# Nanobody variants against the MPN domain of FN0909

The target was the MPN domain of UPF0758 protein FN0909 from Fusobacterium nucleatum subsp. nucleatum: KISNKDILLKYLRNKIGYEEIEKFYVIYLSSSNEVIEFEENSVGTLDRSSVYPREIYKKVINLNAKSIILAHNHPSDNITPSKSDIELTNEIAKGLKNFGALLIEHIIITKNSYFSFLEEGLI

The starting binder was a 121-residue nanobody (VHH): EVQLVESGGGLVKPGGSLRLSCAASGFTVSRASMAWFRQAPGKEREFVSAISSRLRIYYVDSVKGRFTISRDNAKNSLYLQMNSLRAEDTAVYYCAATIPVEGTIWYEKYWGQGTLVTVSS

This is the structural model for those sequences.
């Protein structure tokens, strides 16, 4: 189960931290922070056209998820979020509230480092 | 206990400027990630700008180049200089502080009461 940041970071680094292309994940969580589903939601460059918030909202409803975690990698090893990263994160966070769910974190993971939207104050 | 008190809001014409202040107590601003969020009437609260405990600075694209976040460790305060204001900047602006809980994905998050900014001709 994903009960702390160290467990989350180890999992994400193993899954996508060494990928040579950007991969985007959505982790759907129960009210007790148990993983309901890990979903690879896009391949290639992260942007609004490659990620469909509507599909995320449908999964939240269908899975009866309480919260989600967003994650993606940067093959460049640069942890700085792009304009698109920030805009997409804000859009998803606002939309999830309409379904009684919460975006609790967005992690950018690289082979050597990470960026946390929550830790840095962006959500 | 932790308190965040915003000030500096008001009525201003398009193109004008305002400087928001957030006085913090109960913690040291340099050890937290500090941020401004805003909530327009009928909308959800949205991110505007942050200065992290590691001194990284972020802006939402719509305010980049017009707003400047800063902090004053001696006064334990956070600021937002808002220039070239537009009608769409009309909102209640909230100061926020985020203190991560080590070894978890949980954080302590604190919010001020907000200060109203109205941009209108």
């Amino acid at each position: 189960k994903i009960s702390n940041k160290d467990i989350l970071l180890k999992y994400l680094r193993n899954k996508i931290g060494y990928e040579e292309i950007e991969k985007f994940y959505v982790i759907y969580l129960s009210s007790s922070n148990e993983v309901i589903e890990f979903e690879e939601n896009s391949v290639g460059t992260l942007d609004r056209s490659s990620v469909y918030p509507r599909e995320i909202y449908k999964k939240v409803i269908n899975l009866n998820a309480k919260s989600i975690i967003l994650a993606h990698n940067h093959p460049s090893d640069n942890i700085t979020p792009s304009k698109s990263d920030i805009e997409l994160t804000n859009e998803i966070a606002k939309g999830l509230k309409n379904f009684g769910a919460l975006l609790i974190e967005h992690i950018i993971i690289t082979k050597n480092s990470y960026f946390s939207f929550l830790e840095e104050g962006l959500i | 206990e932790v308190q965040l008190v915003e000030s500096g809001g008001g009525l201003v014409k398009p193109g004008g400027s305002l400087r928001l202040s957030c006085a913090a107590s109960g913690f040291t601003v340099s050890r937290a990630s500090m941020a401004w969020f805003r909530q327009a009437p009928g909308k959800e609260r949205e991110f505007v700008s942050a200065i992290s405990s590691r001194l990284r600075i972020y802006y939402v694209d719509s305010v980049k180049g017009r707003f400047t976040i800063s902090r004053d460790n001696a006064k334990n305060s956070l600021y937002l200089q808002m220039n070239s204001l537009r009608a769409e900047d009309t909102a209640v602006y909230y100061c926020a502080a985020t203190i991560p809980v080590e070894g978890t994905i949980w954080y302590e998050k604190y919010w001020g009461q907000g200060t109203l900014v109205t941009v209108s001709s």

The site centered on target residues F115 to I123, where acidic E119 and E120 lay among hydrophobic side chains. It extended to the target helix carrying K83, I86 and K94, and to K5 near the N-terminus. The nanobody met this surface with its CDRs and part of its framework. Residues were numbered sequentially along each chain, without an antibody numbering scheme.

All structures and binding effects were computed, and none was measured. Each mutant was compared with the best design up to that point, called the template.

## T98N

Predicted binding was essentially unchanged by T98N in CDR3. The threonine had only grazed target L118 and G121, whereas asparagine hydrogen-bonded to the backbone of target L118 and I123. The new bonds may have done little more than repay the cost of removing water from the amide. The change was not kept.

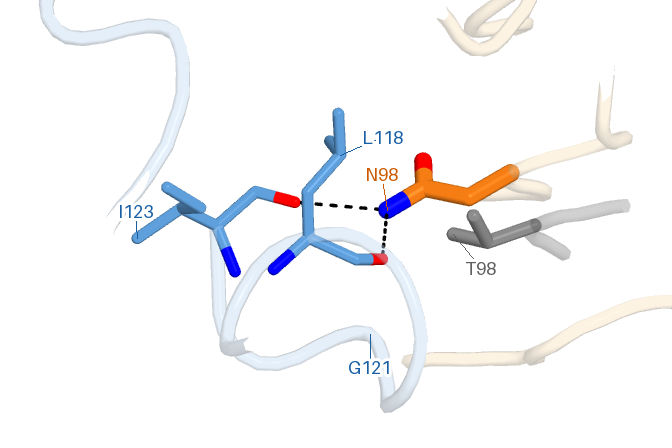
T98N, with the old side chain in gray, the new one in orange, and target L118, G121 and I123 in blue. Throughout, dashed lines are the polar contacts of just the one model drawn; the discussion ignores those that don't recur across predictions.

## K109M

Predicted affinity fell sharply with K109M in CDR3. The lysine had hydrogen-bonded to the backbone of target I123, and the mutant could not be placed reliably on the target. Methionine has a similar reach but no charged amino group, which suggested that the tip of the lysine mattered.

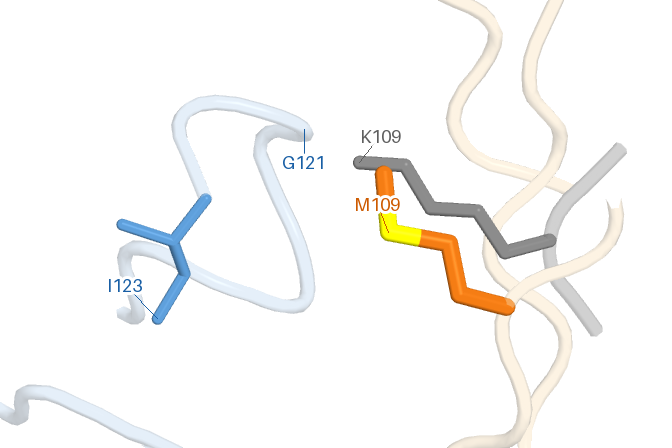
K109M beside target G121 and I123.

## I105D

With I105D in CDR3, the modelled interaction became much stronger. Isoleucine had rested against target K5. Aspartate kept that contact and added a hydrogen bond to the K5 backbone, despite the nearby negative charge of target D6. Backbone amides near the start of a helix often welcome a carboxylate, a plausible reason for the gain. Elsewhere, binder E46 settled against target K94, and the backbone of binder F47 bonded to target N90. This mutant became the template.

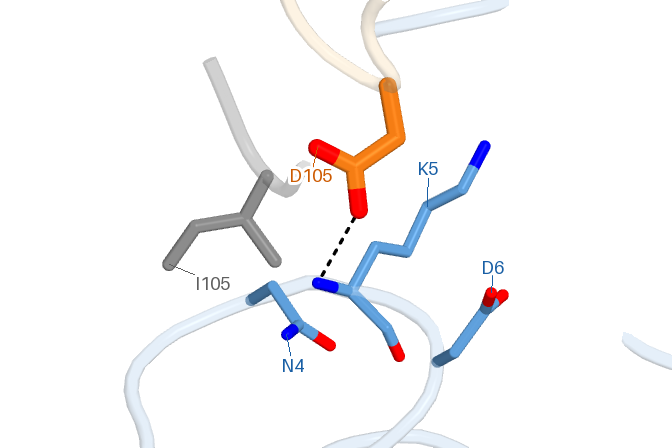
I105D near target N4, K5 and D6, with the old binder superimposed on the new pose.

## S33N

The calculation strongly disfavored S33N in CDR1. Serine had hydrogen-bonded to the backbone of target E119 while lying against E120, and asparagine yielded no dependable binding geometry. Since asparagine can also form hydrogen bonds, its extra size was a likely problem so close to the target's main chain.

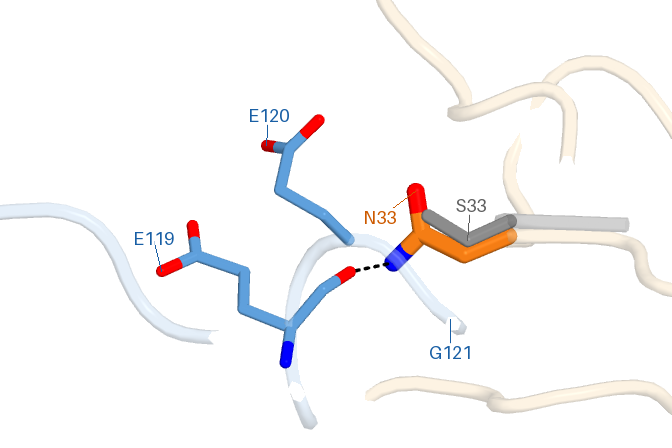
S33N with target E119, E120 and G121.

## Y58L

Y58L in CDR2 made predicted binding much weaker. The tyrosine had lain against target P81, F115, E120 and L122 and hydrogen-bonded to E120. Leucine retained the hydrophobic partners but no longer engaged E120, and the bond from the binder F47 backbone to target N90 disappeared. New contacts, including one between binder R54 and target Y114, apparently did not compensate.

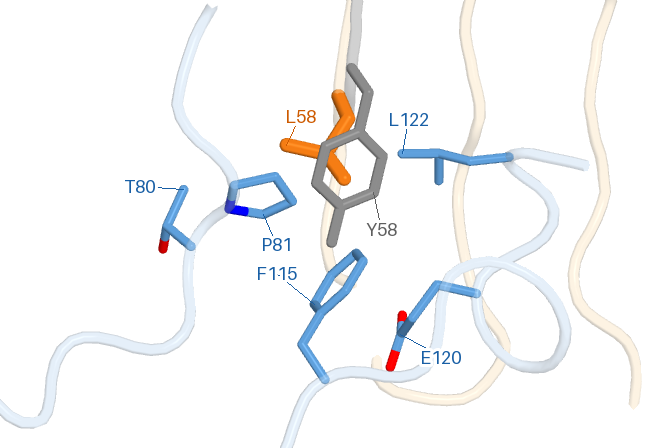
Y58L among target T80, P81, F115, E120 and L122.

## T98R

Predicted binding was reduced by T98R in CDR3. In this template the threonine sat against target L118. Arginine instead hydrogen-bonded to the backbone of target I123, while binder K109 lost its own bond there. The long, positive side chain seemed to compete with the lysine for the same partner.

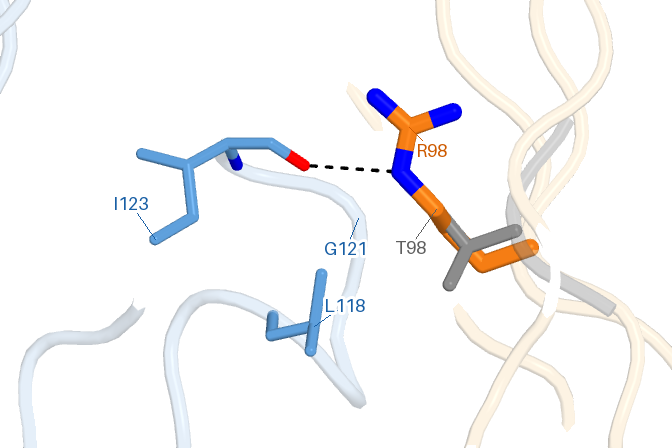
T98R next to target L118, G121 and I123.

## S33D

The modelled interaction got far weaker with S33D in CDR1. No trustworthy complex emerged, so there were no new contacts to examine. Aspartate cannot donate a hydrogen bond as serine may have done to the target E119 backbone, and it would bring negative charge toward target E119 and E120. Because neutral asparagine also fared badly, size was the simpler shared explanation.

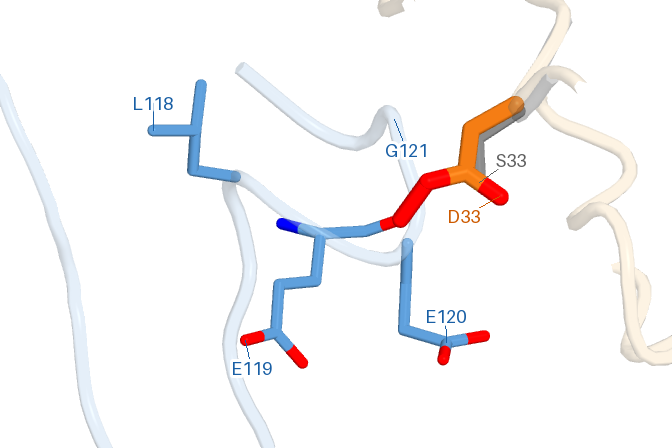
S33D alongside target L118, E119, E120 and G121.

## Y107D

Y107D in CDR3 left predicted affinity about the same. Tyrosine had leaned on target E119. Aspartate formed a salt bridge with target K5 and touched L118, but put a like charge near E119. Binder W106 also gained contacts with target I2, K5 and L8, while binder D105 stopped packing against K5. Gains and losses may have cancelled, and the template kept its tyrosine.

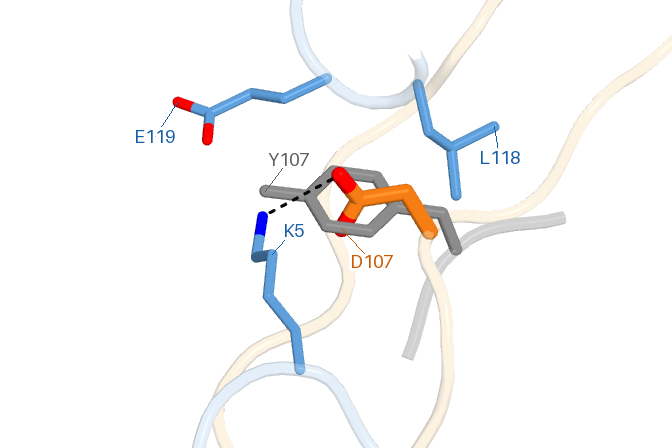
Y107D with target K5, L118 and E119.

## K109F

Predicted binding was greatly reduced by K109F in CDR3. The lysine's hydrogen bond to the target I123 backbone was not available to phenylalanine, and the binder's placement became uncertain. An aromatic ring thus served no better than methionine, consistent with a need for a charged donor here.

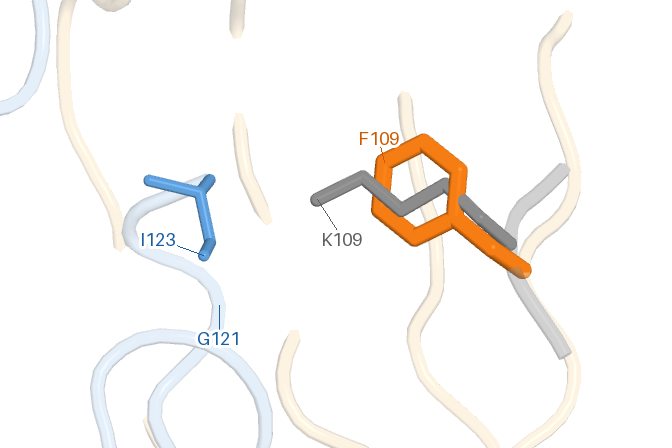
K109F near target G121 and I123.

## R56N

The calculation was largely indifferent to R56N in CDR2. Arginine had only skimmed target I79, F115 and E120, and asparagine made a hydrogen bond to E120. That glutamate already had binder S52 and Y58 as partners, so another may have added little. The change was not carried forward.

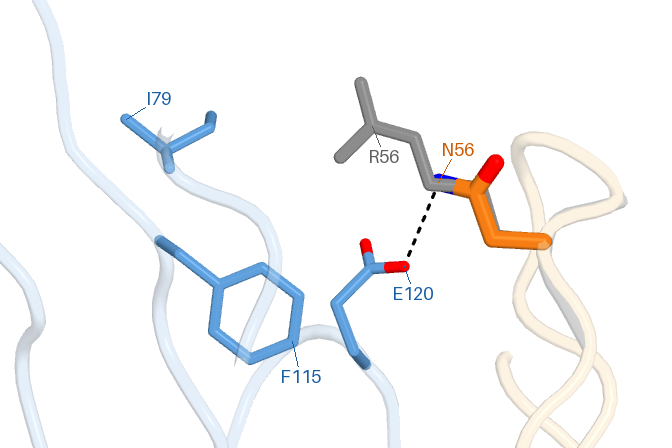
R56N beside target I79, F115 and E120.

## A50Y

A50Y in CDR2 caused a large fall in predicted affinity. The alanine had been in marginal contact with target E120, G121 and L122, and the mutant had no well-defined bound position. The light contact probably reflected a small side chain in a tight space, with no room for a tyrosine ring.

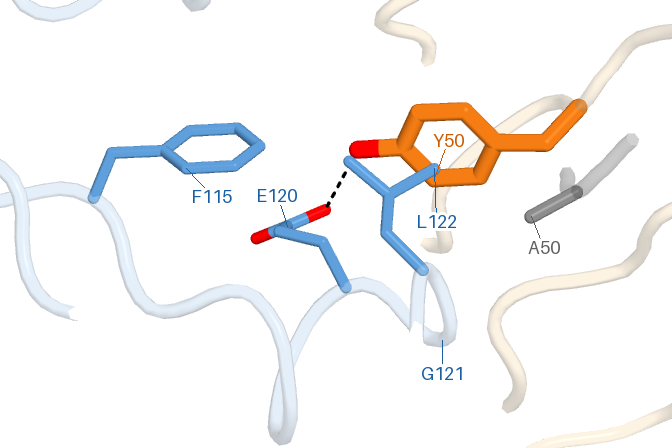
A50Y with target F115, E120, G121 and L122.

## Y59V

Predicted binding stayed about level with Y59V in CDR2. Tyrosine had just brushed target I86, and valine made no consistent contact with the target. Binder Y107 gained a hydrogen bond to target E119 without evident benefit. Position 59 appeared peripheral, and the template was left alone.

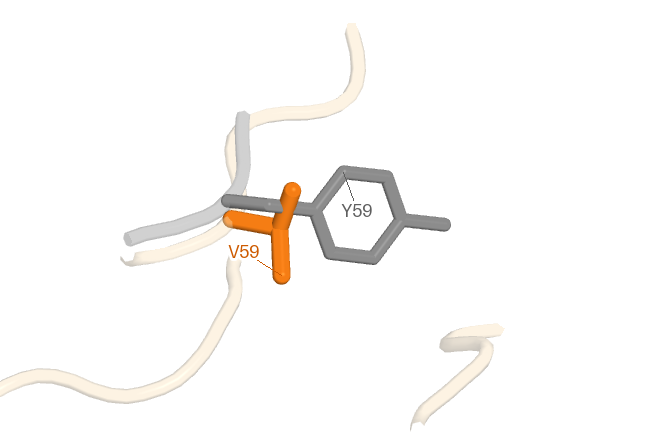
Y59V, with no target residue near enough to be drawn.

## K109M, repeated

On the template carrying I105D, K109M again made predicted binding far weaker. As before, replacing the lysine that bonded to the target I123 backbone left no credible bound arrangement. The gain at binder position 105 evidently could not offset this loss elsewhere in CDR3.

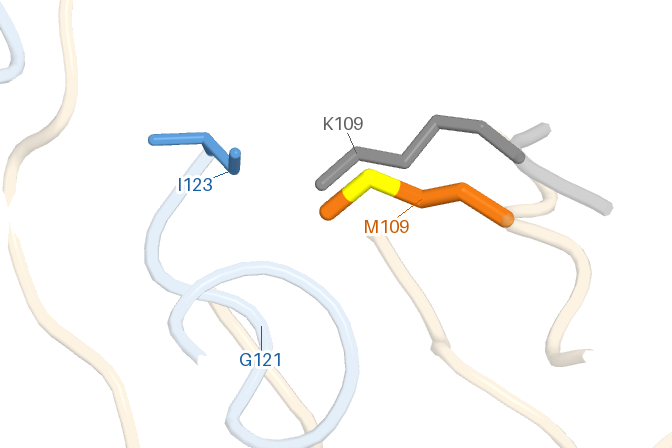
K109M with target G121 and I123.

## T98H

T98H in CDR3 was heavily disfavored by the calculation. Histidine gave up the threonine's contact with target L118, lay against G121 and hydrogen-bonded to the I123 backbone. These contacts did not explain so large a drop. Asparagine, arginine and histidine all reached that backbone without benefit, and only the smallest was tolerated, which pointed to limited room.

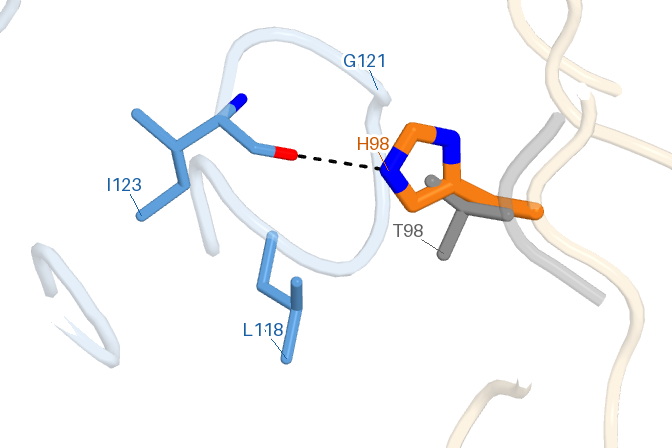
T98H among target L118, G121 and I123.

## S52F

Predicted affinity dropped steeply with S52F in CDR2. Serine had touched and hydrogen-bonded to target E120. Phenylalanine spread across target P81, F115, E120 and L122, and the binder shifted. Binder S33 and S53 formed new bonds to E120, but S33 lost its bond to the target E119 backbone and binder F37 left target I123. Accommodating the ring apparently cost more than its contacts returned.

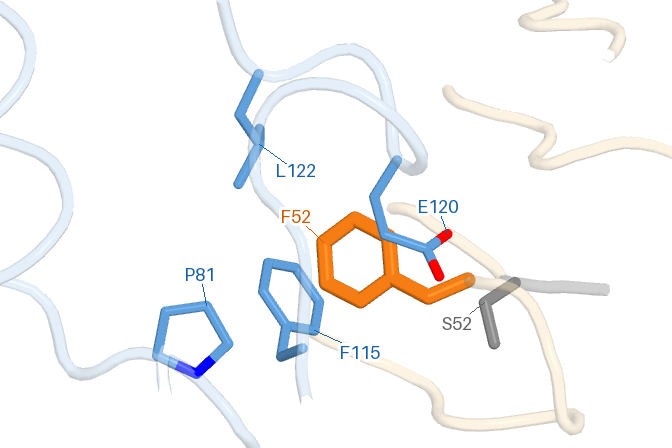
S52F with target P81, F115, E120 and L122, the old binder overlaid on the new pose.

## Y58P

Predicted binding was roughly unchanged by Y58P in CDR2. Proline gave up the tyrosine's contacts with target P81, F115, E120 and L122 and touched I86 instead. Meanwhile, binder L55 came against target I79 and F115, and binder S33 hydrogen-bonded to E120. This rearrangement may have compensated for the missing ring in a way that the leucine mutant did not. The template retained Y58.

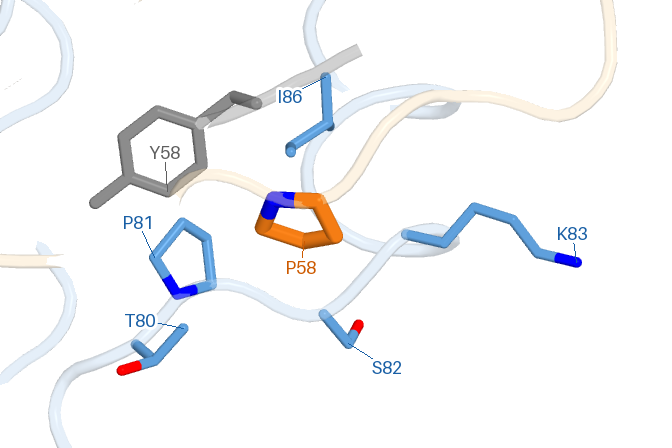
Y58P near target T80, P81, S82, K83 and I86, with the old binder aligned to the new pose.

## Y58M

With Y58M in CDR2, the modelled interaction became much weaker. Like leucine, methionine kept target P81, F115 and L122 but lost the tyrosine's contact and hydrogen bond with E120. A new salt bridge from binder R56 to that glutamate did not rescue it. A side chain occupying this patch seemed to need more than hydrophobicity, although proline had shown that another arrangement was possible.

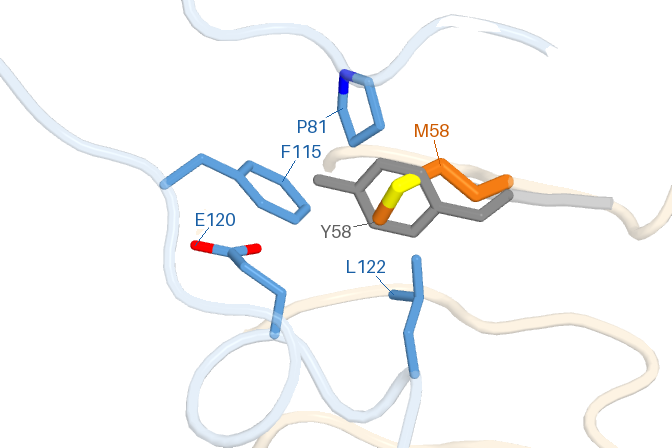
Y58M beside target P81, F115, E120 and L122.

## W106E

Predicted binding was improved by W106E in CDR3. Neither the tryptophan in the template nor the glutamate held a persistent contact with the target, so the contacts did not explain the gain. Glutamate may have better suited a solvent-exposed position, or been drawn from a distance toward target K5. The change was kept.

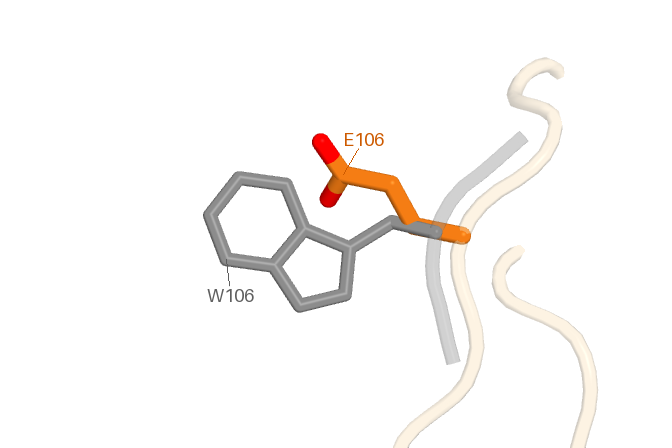
W106E, with no target residue close enough to appear.

## I105D+W106E

The best design overall carried I105D+W106E, and its predicted binding was much stronger than that of the starting nanobody, with a confidently modelled interface. Its sequence was: EVQLVESGGGLVKPGGSLRLSCAASGFTVSRASMAWFRQAPGKEREFVSAISSRLRIYYVDSVKGRFTISRDNAKNSLYLQMNSLRAEDTAVYYCAATIPVEGTDEYEKYWGQGTLVTVSS

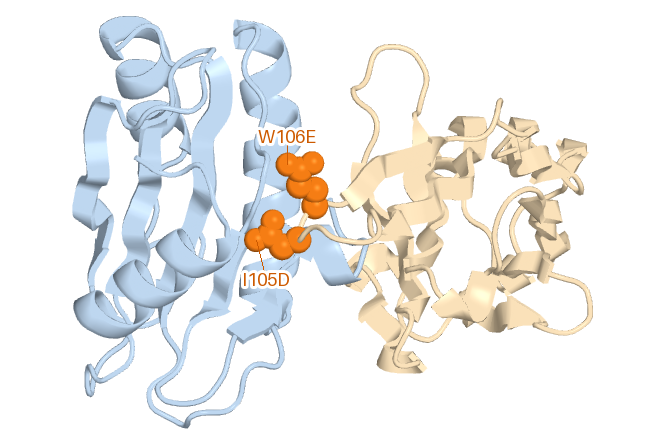
The whole complex, with the target in pale blue, the binder in pale orange and the I105D+W106E side chains as orange spheres.

## What the predictions favored

The predictions favored a binder that held the target's C-terminal stretch with well-placed polar groups: serine at binder position 33 for the target E119 backbone, serine at 52 for target E120, and lysine at 109 for the target I123 backbone. Tyrosine at 58 both bonded to E120 and covered target P81, F115 and L122. Of its replacements, only proline matched it, with rearranged contacts. Binder framework residues F37, E44, E46, F47 and D61 also lined the interface but were not varied.

In CDR3, aspartate was favored at 105, next to the target K5 backbone, and glutamate was preferred to tryptophan at 106 for less certain reasons. Binder positions 56, 59 and 107 each tolerated the one change tried.

The changes to avoid, by these predictions, were larger side chains at binder positions 33, 50 and 52, arginine or histidine at 98, hydrophobic residues at 109, and leucine or methionine at 58. An added hydrogen bond or a broader contact did not by itself raise predicted affinity, particularly when it displaced an existing bond to the target's backbone.